The starting design is a nanobody (VHH) of 123 residues directed at an Arm DNA-binding domain-containing protein from Rikenellaceae, and it has no reliably predicted position on that target. All structures and binding outcomes described here are computed, with no experimental measurement behind them.

Target sequence: INAVFRKDRLNNQNAAPVHLRLTQNRKLKHISTGVTLNINEWDFENQRVKGQTPELQALQLRIDTKINDRRRKIKRSEALAVNIGNKNCG

Starting design: EVQLVESGGGLVQPGGSLTLSCAASGFTFSDSLTAWYRQAPGKKRELVAGIIGRSTRIYMDSVKGRFTISRDNAKNSVYLQMNSLRAEDTAVYYCATERLSGSYDVDRLSLLWGQGTLVTVSS

Co-folded model of the target and the binder:
Amino acid sequence: INAVFRKDRLNNQNAAPVHLRLTQNRKLKHISTGVTLNINEWDFENQRVKGQTPELQALQLRIDTKINDRRRKIKRSEALAVNIGNKNCG
Amino acid sequence: EVQLVESGGGLVQPGGSLTLSCAASGFTFSDSLTAWYRQAPGKKRELVAGIIGRSTRIYMDSVKGRFTISRDNAKNSVYLQMNSLRAEDTAVYYCATERLSGSYDVDRLSLLWGQGTLVTVSS
Repeated sequence: INAVFRKDRLNNQNAAPVHLRLTQNRKLKHISTGVTLNINEWDFENQRVKGQTPELQALQLRIDTKINDRRRKIKRSEALAVNIGNKNCG
Repeated sequence: EVQLVESGGGLVQPGGSLTLSCAASGFTFSDSLTAWYRQAPGKKRELVAGIIGRSTRIYMDSVKGRFTISRDNAKNSVYLQMNSLRAEDTAVYYCATERLSGSYDVDRLSLLWGQGTLVTVSS
């Protein structure tokens, strides 16, 4: 799972959304982070928000939070699948 | 009138601990981002730790395992517990919270800032 700047979705102000890209069931999936950046605000080498202003840092934190939330959801789903195999209902 | 008030800064020896507090006035903390930033003399303000929602916490690498951010909704406050303090942690620490709902972009994101609280780590 990683963050990607959607260059294919640039608007007329050279801004595009940042999505999470992951592989699920052998298929590529994109999930919105809700974050939109100008192309000049994205570091393509490191795949993260470029710049050190507090607002840009807050947007990177929002992206990181979405990554962590998605990872937690995946881990919970895997744990539930094991428990369902034992007929373990809450 | 809305504001954030930081407190808990001071002088501490290396290896020591401090707890910073950020109290909200005129509003209640939401599930949006609240974060601690710090600024050392001659340096840019940098993100230290953030909390989004009830339980999602993010830390810069240099403070992982030493700092803990938390929220107490009953006291309308966010805290930064700082342990194992080092000289490089010396800075003015700022609490900030986002005011934007919906889409997040740099032109629409507005941070509400506190006044800052000084932390000095010196032997």

Residues are numbered sequentially along each chain, rather than by an antibody scheme. All replacements are made in the binder.

## Design 1: Y104D and L109K

The Y104D/L109K variant, set against the starting design, is a weaker predicted binder. Both replacements exchange a largely hydrophobic CDR3 side chain for a charged one. Neither design is placed reliably, so contacts cannot explain the decline.

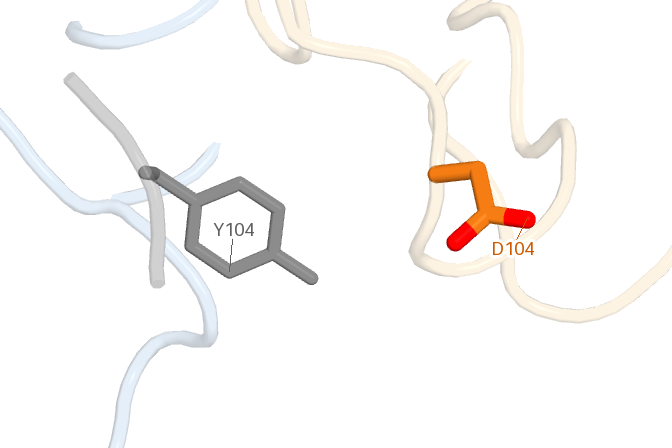
Y104D, with the old binder laid onto the new pose, the old side chain gray and the new one orange; target residues, blue in close-ups, are too distant to appear. Each close-up shows one of several predicted models, with close polar atoms joined by dashes; the discussion ignores those that don't recur across predictions.

## Design 2: I52F and S103G

In silico, the affinity of the I52F/S103G variant declines relative to the starting design. CDR2 gains an aromatic ring and CDR3 a flexible glycine, but without a dependable arrangement for either complex, the cause remains open.

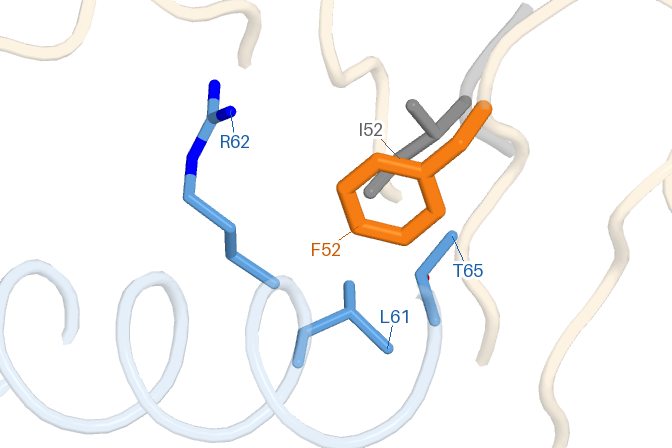
I52F beside target residues L61, R62 and T65.

## Design 3: T56S and I58A

With T56S and I58A, predicted engagement with the target intensifies greatly. The nanobody now takes a defined position, in which CDR2 meets a target helix: S56 hydrogen-bonds to target D69, and A58 rests against target D64 and T65.

Both replacements trade a β-branched side chain for a smaller one, which may let CDR2 approach the helix more closely, although neither can be credited alone. This becomes the best design so far, and both are carried forward.

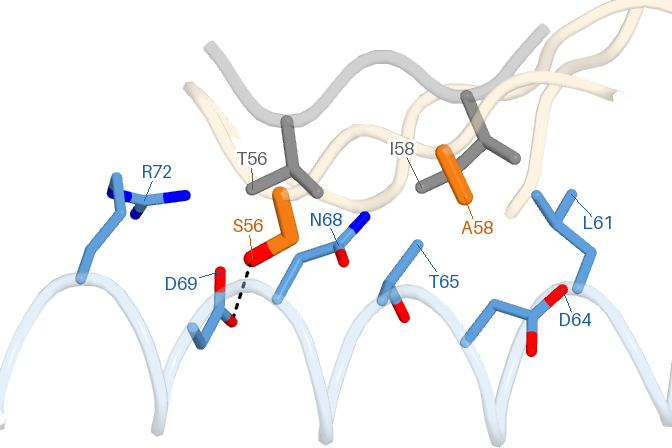
T56S and I58A with target residues L61, D64, T65, N68, D69 and R72.

## Design 4: R57S and D105M

For the R57S/D105M variant, computed binding is about on par with that of the best design so far. Binder position 57 hydrogen-bonds to target N68 through its backbone, a bond that serine preserves. In CDR3, M105 lies against target T36 as D105 did.

Binder Y104 loses its contact with target V35 and its backbone bond to T36, and binder V106 leaves target L56, without evident net cost. The replacements are not retained.

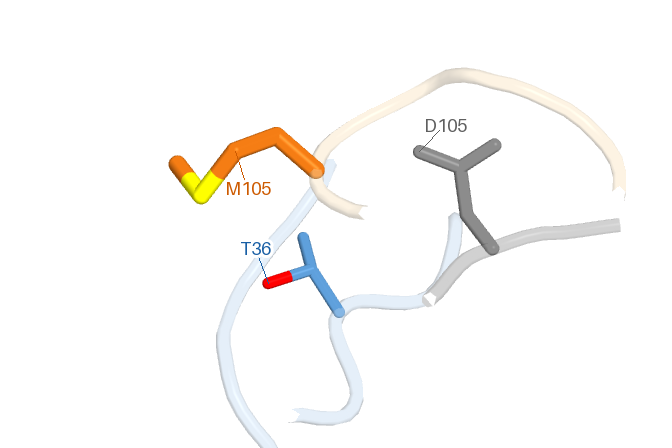
D105M near target T36, with the old binder laid onto the new pose.

## Design 5: I52T and R57Y

When I52T and R57Y are introduced into the best design so far, predicted binding declines. Binder I52 sits against target R62 and T65, whereas the smaller, polar threonine hydrogen-bonds to T65 and gives up R62. Y57 keeps the backbone bond to target N68. The new hydrogen bond may not repay the lost packing, though the tyrosine could also carry a cost.

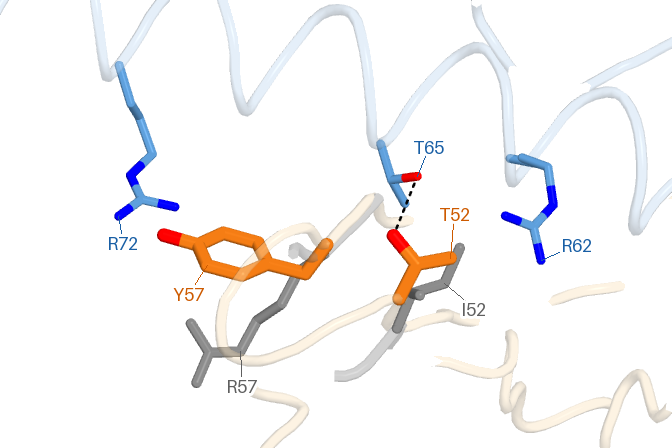
I52T and R57Y with target residues R62, T65 and R72.

## Design 6: R57Q and L111R

Consider R57Q with L111R, a pair predicted to worsen binding sharply. Beforehand, the binder's R57 backbone bonds to target N68, and L111 in CDR3 covers target P54 and E55. Afterwards the nanobody cannot be placed reliably. Arginine might seem a natural partner for E55, but it is plausibly a poor substitute for leucine against the nonpolar proline ring.

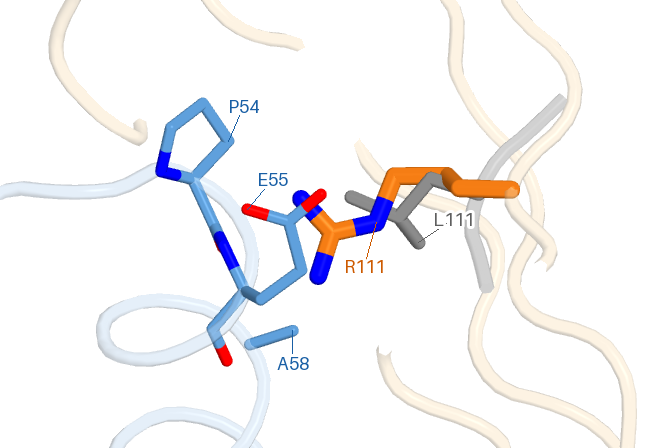
L111R laid onto the earlier design's pose, near target P54, E55 and A58.

## Design 7: G50F and V106K

The G50F/V106K variant, set against the best design so far, is a much weaker predicted binder, with no settled position. Binder G50, in CDR2, only grazes target L61, while V106, in CDR3, contacts target L56. A phenyl ring may not fit where the glycine sits, and lysine brings charge to a hydrophobic contact. Either could be responsible.

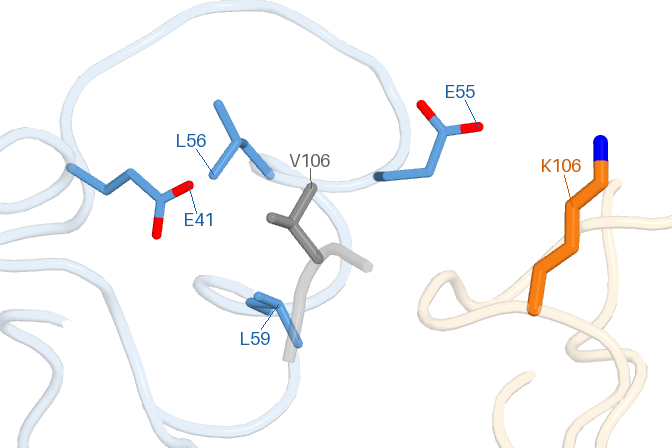
V106K laid onto the earlier design's pose, near target E41, E55, L56 and L59.

## Design 8: L33I and G50I

In silico, the affinity of the L33I/G50I variant falls far below that of the best design so far. Binder L33, in CDR1, nestles among target A58, L61 and R62, and G50 also borders L61. The variant loses this defined arrangement. Isoleucine moves the branch point at 33 and adds bulk at 50, so poor shape is a likelier cause than insufficient hydrophobicity.

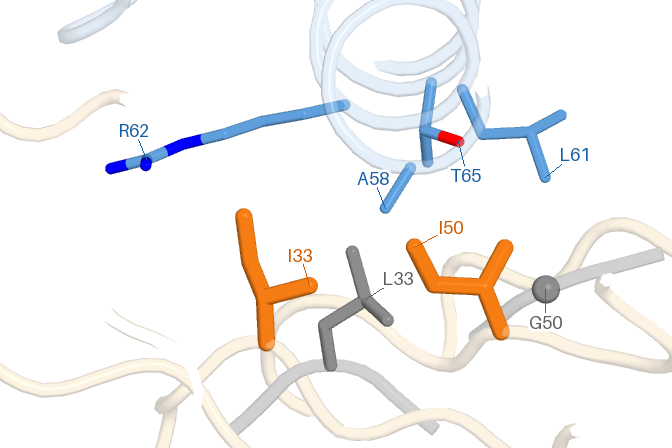
L33I and G50I with target residues A58, L61, R62 and T65.

## Design 9: I52T and D105L

With I52T and D105L, predicted engagement with the target fades. Binder T52 touches target T65 but lacks the isoleucine's contact with R62. L105 has no persistent partner, whereas D105 met target T36, and the binder's framework Y37 parts from target Q57. Threonine at 52 again accompanies a decline, which casts suspicion on it without isolating it.

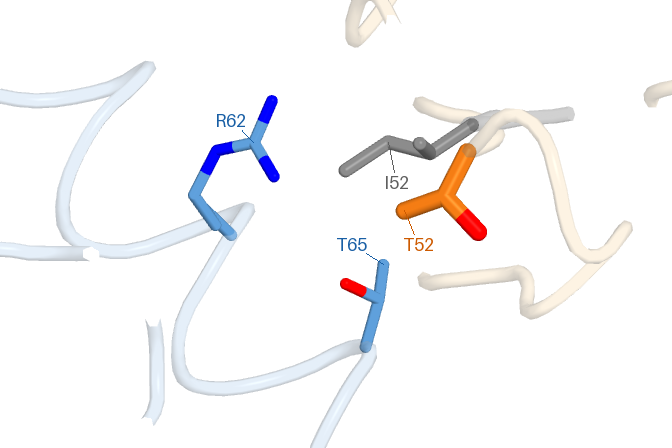
I52T beside target residues R62 and T65.

## Design 10: G50F and Y104M

For the G50F/Y104M variant, computed binding is far weaker than that of the best design so far. Binder Y104 makes backbone-to-backbone hydrogen bonds with target G34 and T36, lies against G34, V35 and R62, and also hydrogen-bonds to R62. The variant has no dependable placement. Methionine lacks the tyrosine's ring and hydroxyl, but crowding of target L61 by F50 could equally explain the result.

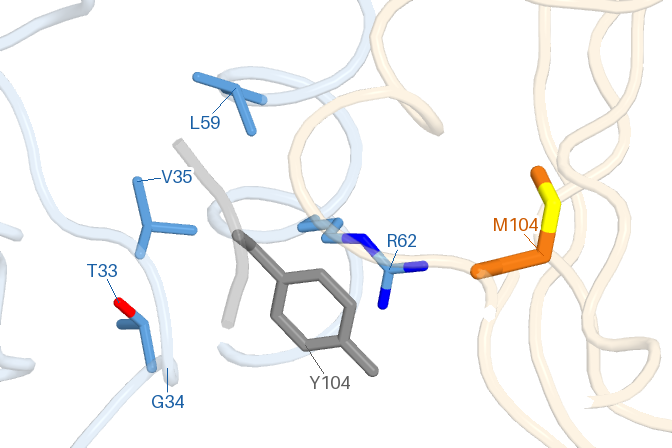
Y104M laid onto the earlier design's pose, near target T33, G34, V35, L59 and R62.

## Design 11: E98W and L111H

When E98W and L111H are introduced into the best design so far, predicted binding declines steeply. In CDR3, E98 forms a salt bridge with target R62, while tryptophan instead leans on target P54 and A58. H111 exchanges the leucine's packing against target P54 and E55 for a hydrogen bond to E55.

Elsewhere, binder V106 reaches target L59 and binder R108 pairs with target E41. However, binder L47 loses its backbone bond to target Q57, and Y104 its contacts with target V35 and T36. The new contacts apparently do not compensate for those surrendered.

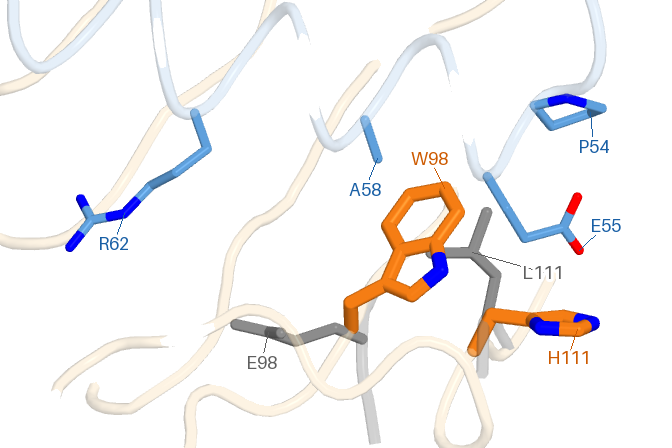
E98W and L111H with target residues P54, E55, A58 and R62.

## Design 12: G50L and R57N

Consider G50L with R57N, which greatly worsens modelled binding and leaves the nanobody's position uncertain. The bond from binder position 57 to target N68 uses the backbone and survives both serine and tyrosine. The likelier cause is therefore leucine at 50, where even glycine brushes target L61.

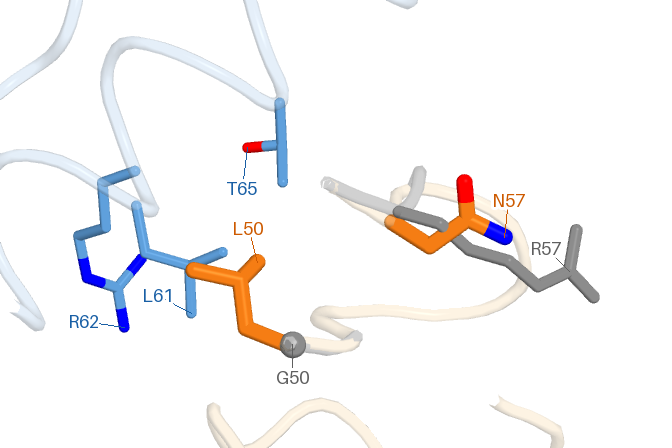
G50L and R57N laid onto the earlier design's pose, near target L61, R62 and T65.

## Design 13: G50W and Y104Q

The G50W/Y104Q variant, set against the best design so far, is predicted to be a far weaker binder, and no reliable complex emerges. Glutamine can hydrogen-bond but offers no aromatic surface to target G34, V35 and R62. Tryptophan puts the largest side chain beside target L61, consistent with a lack of room at binder position 50.

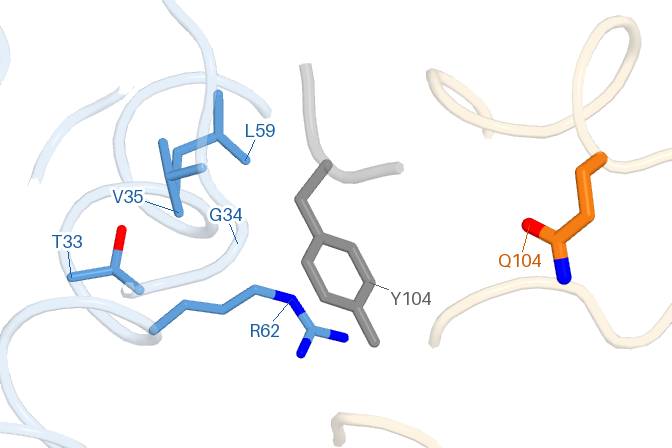
Y104Q laid onto the earlier design's pose, near target T33, G34, V35, L59 and R62.

## Design 14: R99N and L109I

In silico, the affinity of the R99N/L109I variant improves over the best design so far. Neither residue at CDR3 position 99 contacts the target consistently. I109 keeps the leucine's contacts with target E55 and L59 and adds A58, suggesting a better fit to this helix.

The nanobody also shifts. Its R108 gains a salt bridge with target E41, while L33 no longer rests against target R62, nor Y104 against target G34 and V35. The gain cannot be assigned to one replacement, and both are carried forward.

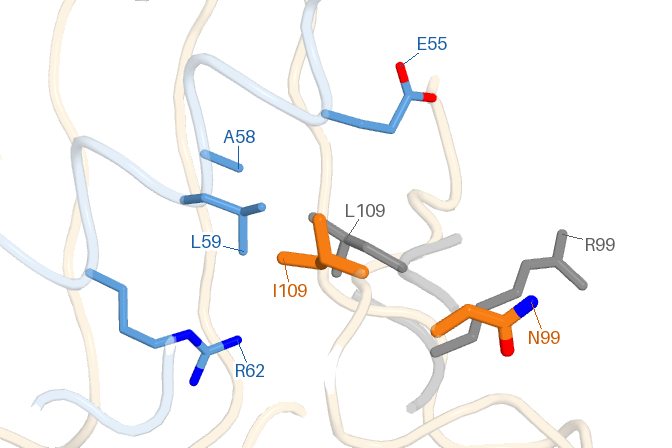
L109I and R99N with target residues E55, A58, L59 and R62.

## Design 15: I52D and D107G

With I52D and D107G, predicted engagement intensifies relative to design 14. D52 gives up the isoleucine's contact with target R62, but both touches and hydrogen-bonds to T65, whereas threonine made only one of these contacts in each design. In CDR3, D107 had no stable partner, while G107 forms a backbone-to-backbone hydrogen bond with target T36, perhaps because glycine lets the loop bend toward that strand.

Binder L33 regains target R62 but leaves A58, and binder R45 loses a backbone bond to target Q57. Binder R54 gains a salt bridge with target D69, while nearing the like charge of K73. Both replacements join the best design so far.

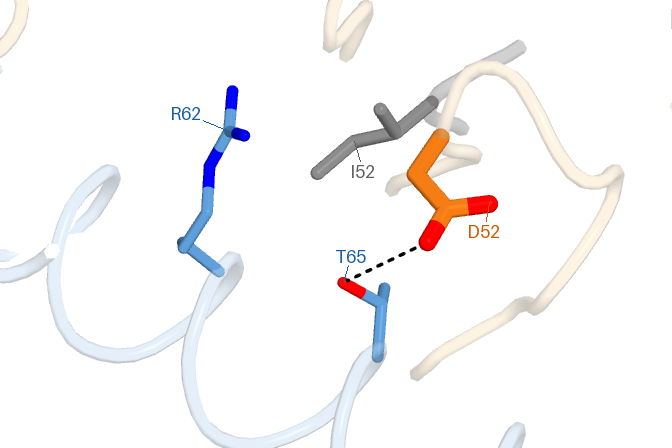
I52D beside target residues R62 and T65.

## Design 16: S55G and Y104L

For the S55G/Y104L variant, computed binding is weaker than that of the best design so far. In CDR2, glycine removes the serine's marginal contact with target R72. Binder Y104 by now has no lasting target contact, and neither does leucine. These contacts do little to explain the decline.

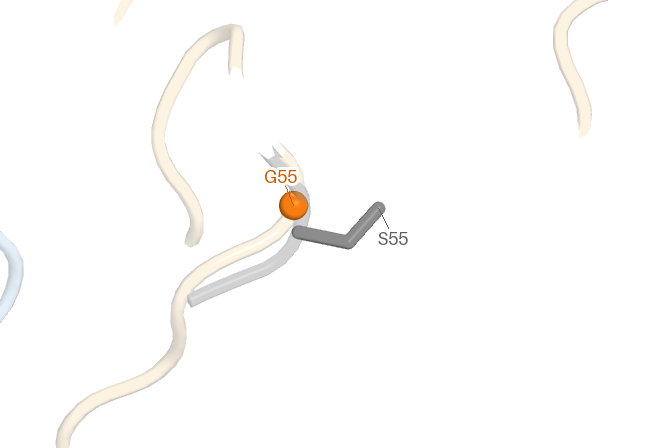
S55G, with no target residue close enough to be drawn.

## Design 17: G107H and I109L

When G107H and I109L are introduced into the best design so far, predicted binding declines sharply. H107 lies against target T36 but lacks the glycine's backbone bond, and neighbouring binder R108 also loses its hydrogen bond to the T36 backbone. L109 retains target L59 but not A58. CDR3 thus appears to loosen from both strand and helix.

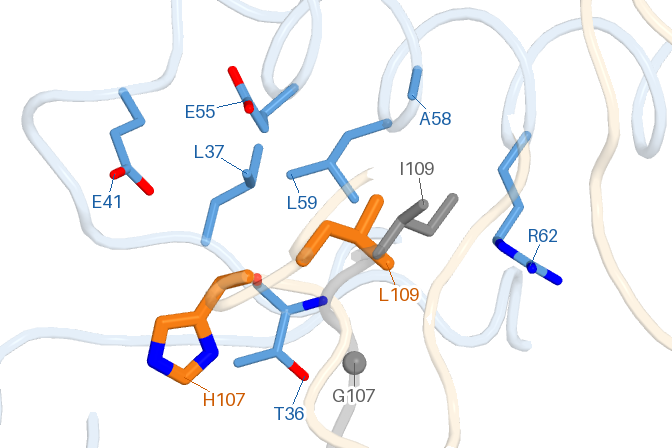
I109L and G107H with target residues T36, L37, E41, E55, A58, L59 and R62.

## The resulting interface

The best design overall is design 15, which carries I52D, T56S, I58A, R99N, D107G and L109I. Its interface is confidently modelled, and it is predicted to bind far better than the starting design.

Final sequence: EVQLVESGGGLVQPGGSLTLSCAASGFTFSDSLTAWYRQAPGKKRELVAGIDGRSSRAYMDSVKGRFTISRDNAKNSVYLQMNSLRAEDTAVYYCATENLSGSYDVGRISLLWGQGTLVTVSS

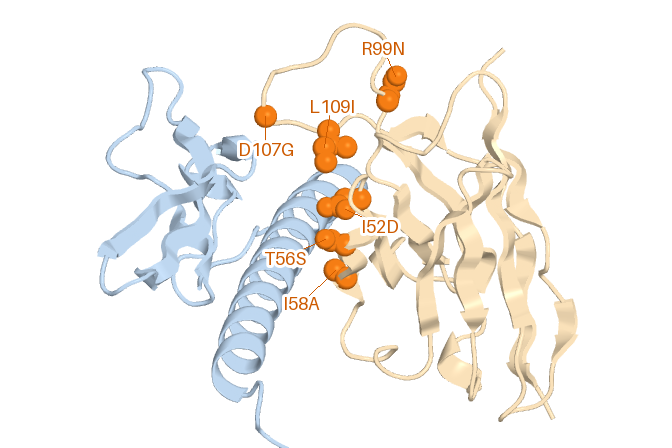
The whole final complex, with the target pale blue, the binder pale orange and side chains that differ from the start as orange spheres.

The predictions favor a binder that covers the target's helical surface from P54 to R62 with well-fitted hydrophobic side chains. Binder L33 meets target L61 and R62, I109 meets A58 and L59, and L111 meets P54, E55 and A58. The framework extends this patch, with Y37 and W113 against target P54 and L47 against target Q57 and L61.

Around the patch, the favored design pairs opposite charges: binder E98 with target R62, R108 with target E41, and R54 with target D69. In CDR2, the predictions favor short side chains, with D52 bonding to target T65, S56 to target D69 and R72, and alanine at binder position 58. Binder positions 57 and 107 bond through their backbones to target N68 and T36. The first bond tolerates several side chains, while the second appears only with glycine.

The predictions disfavor bulk at binder position 50 most consistently. They also argue against losing the acid at 98, placing arginine or histidine at 111, using threonine at 52, or replacing Y104. Because the replacements come in pairs, each of these single-position preferences remains an inference.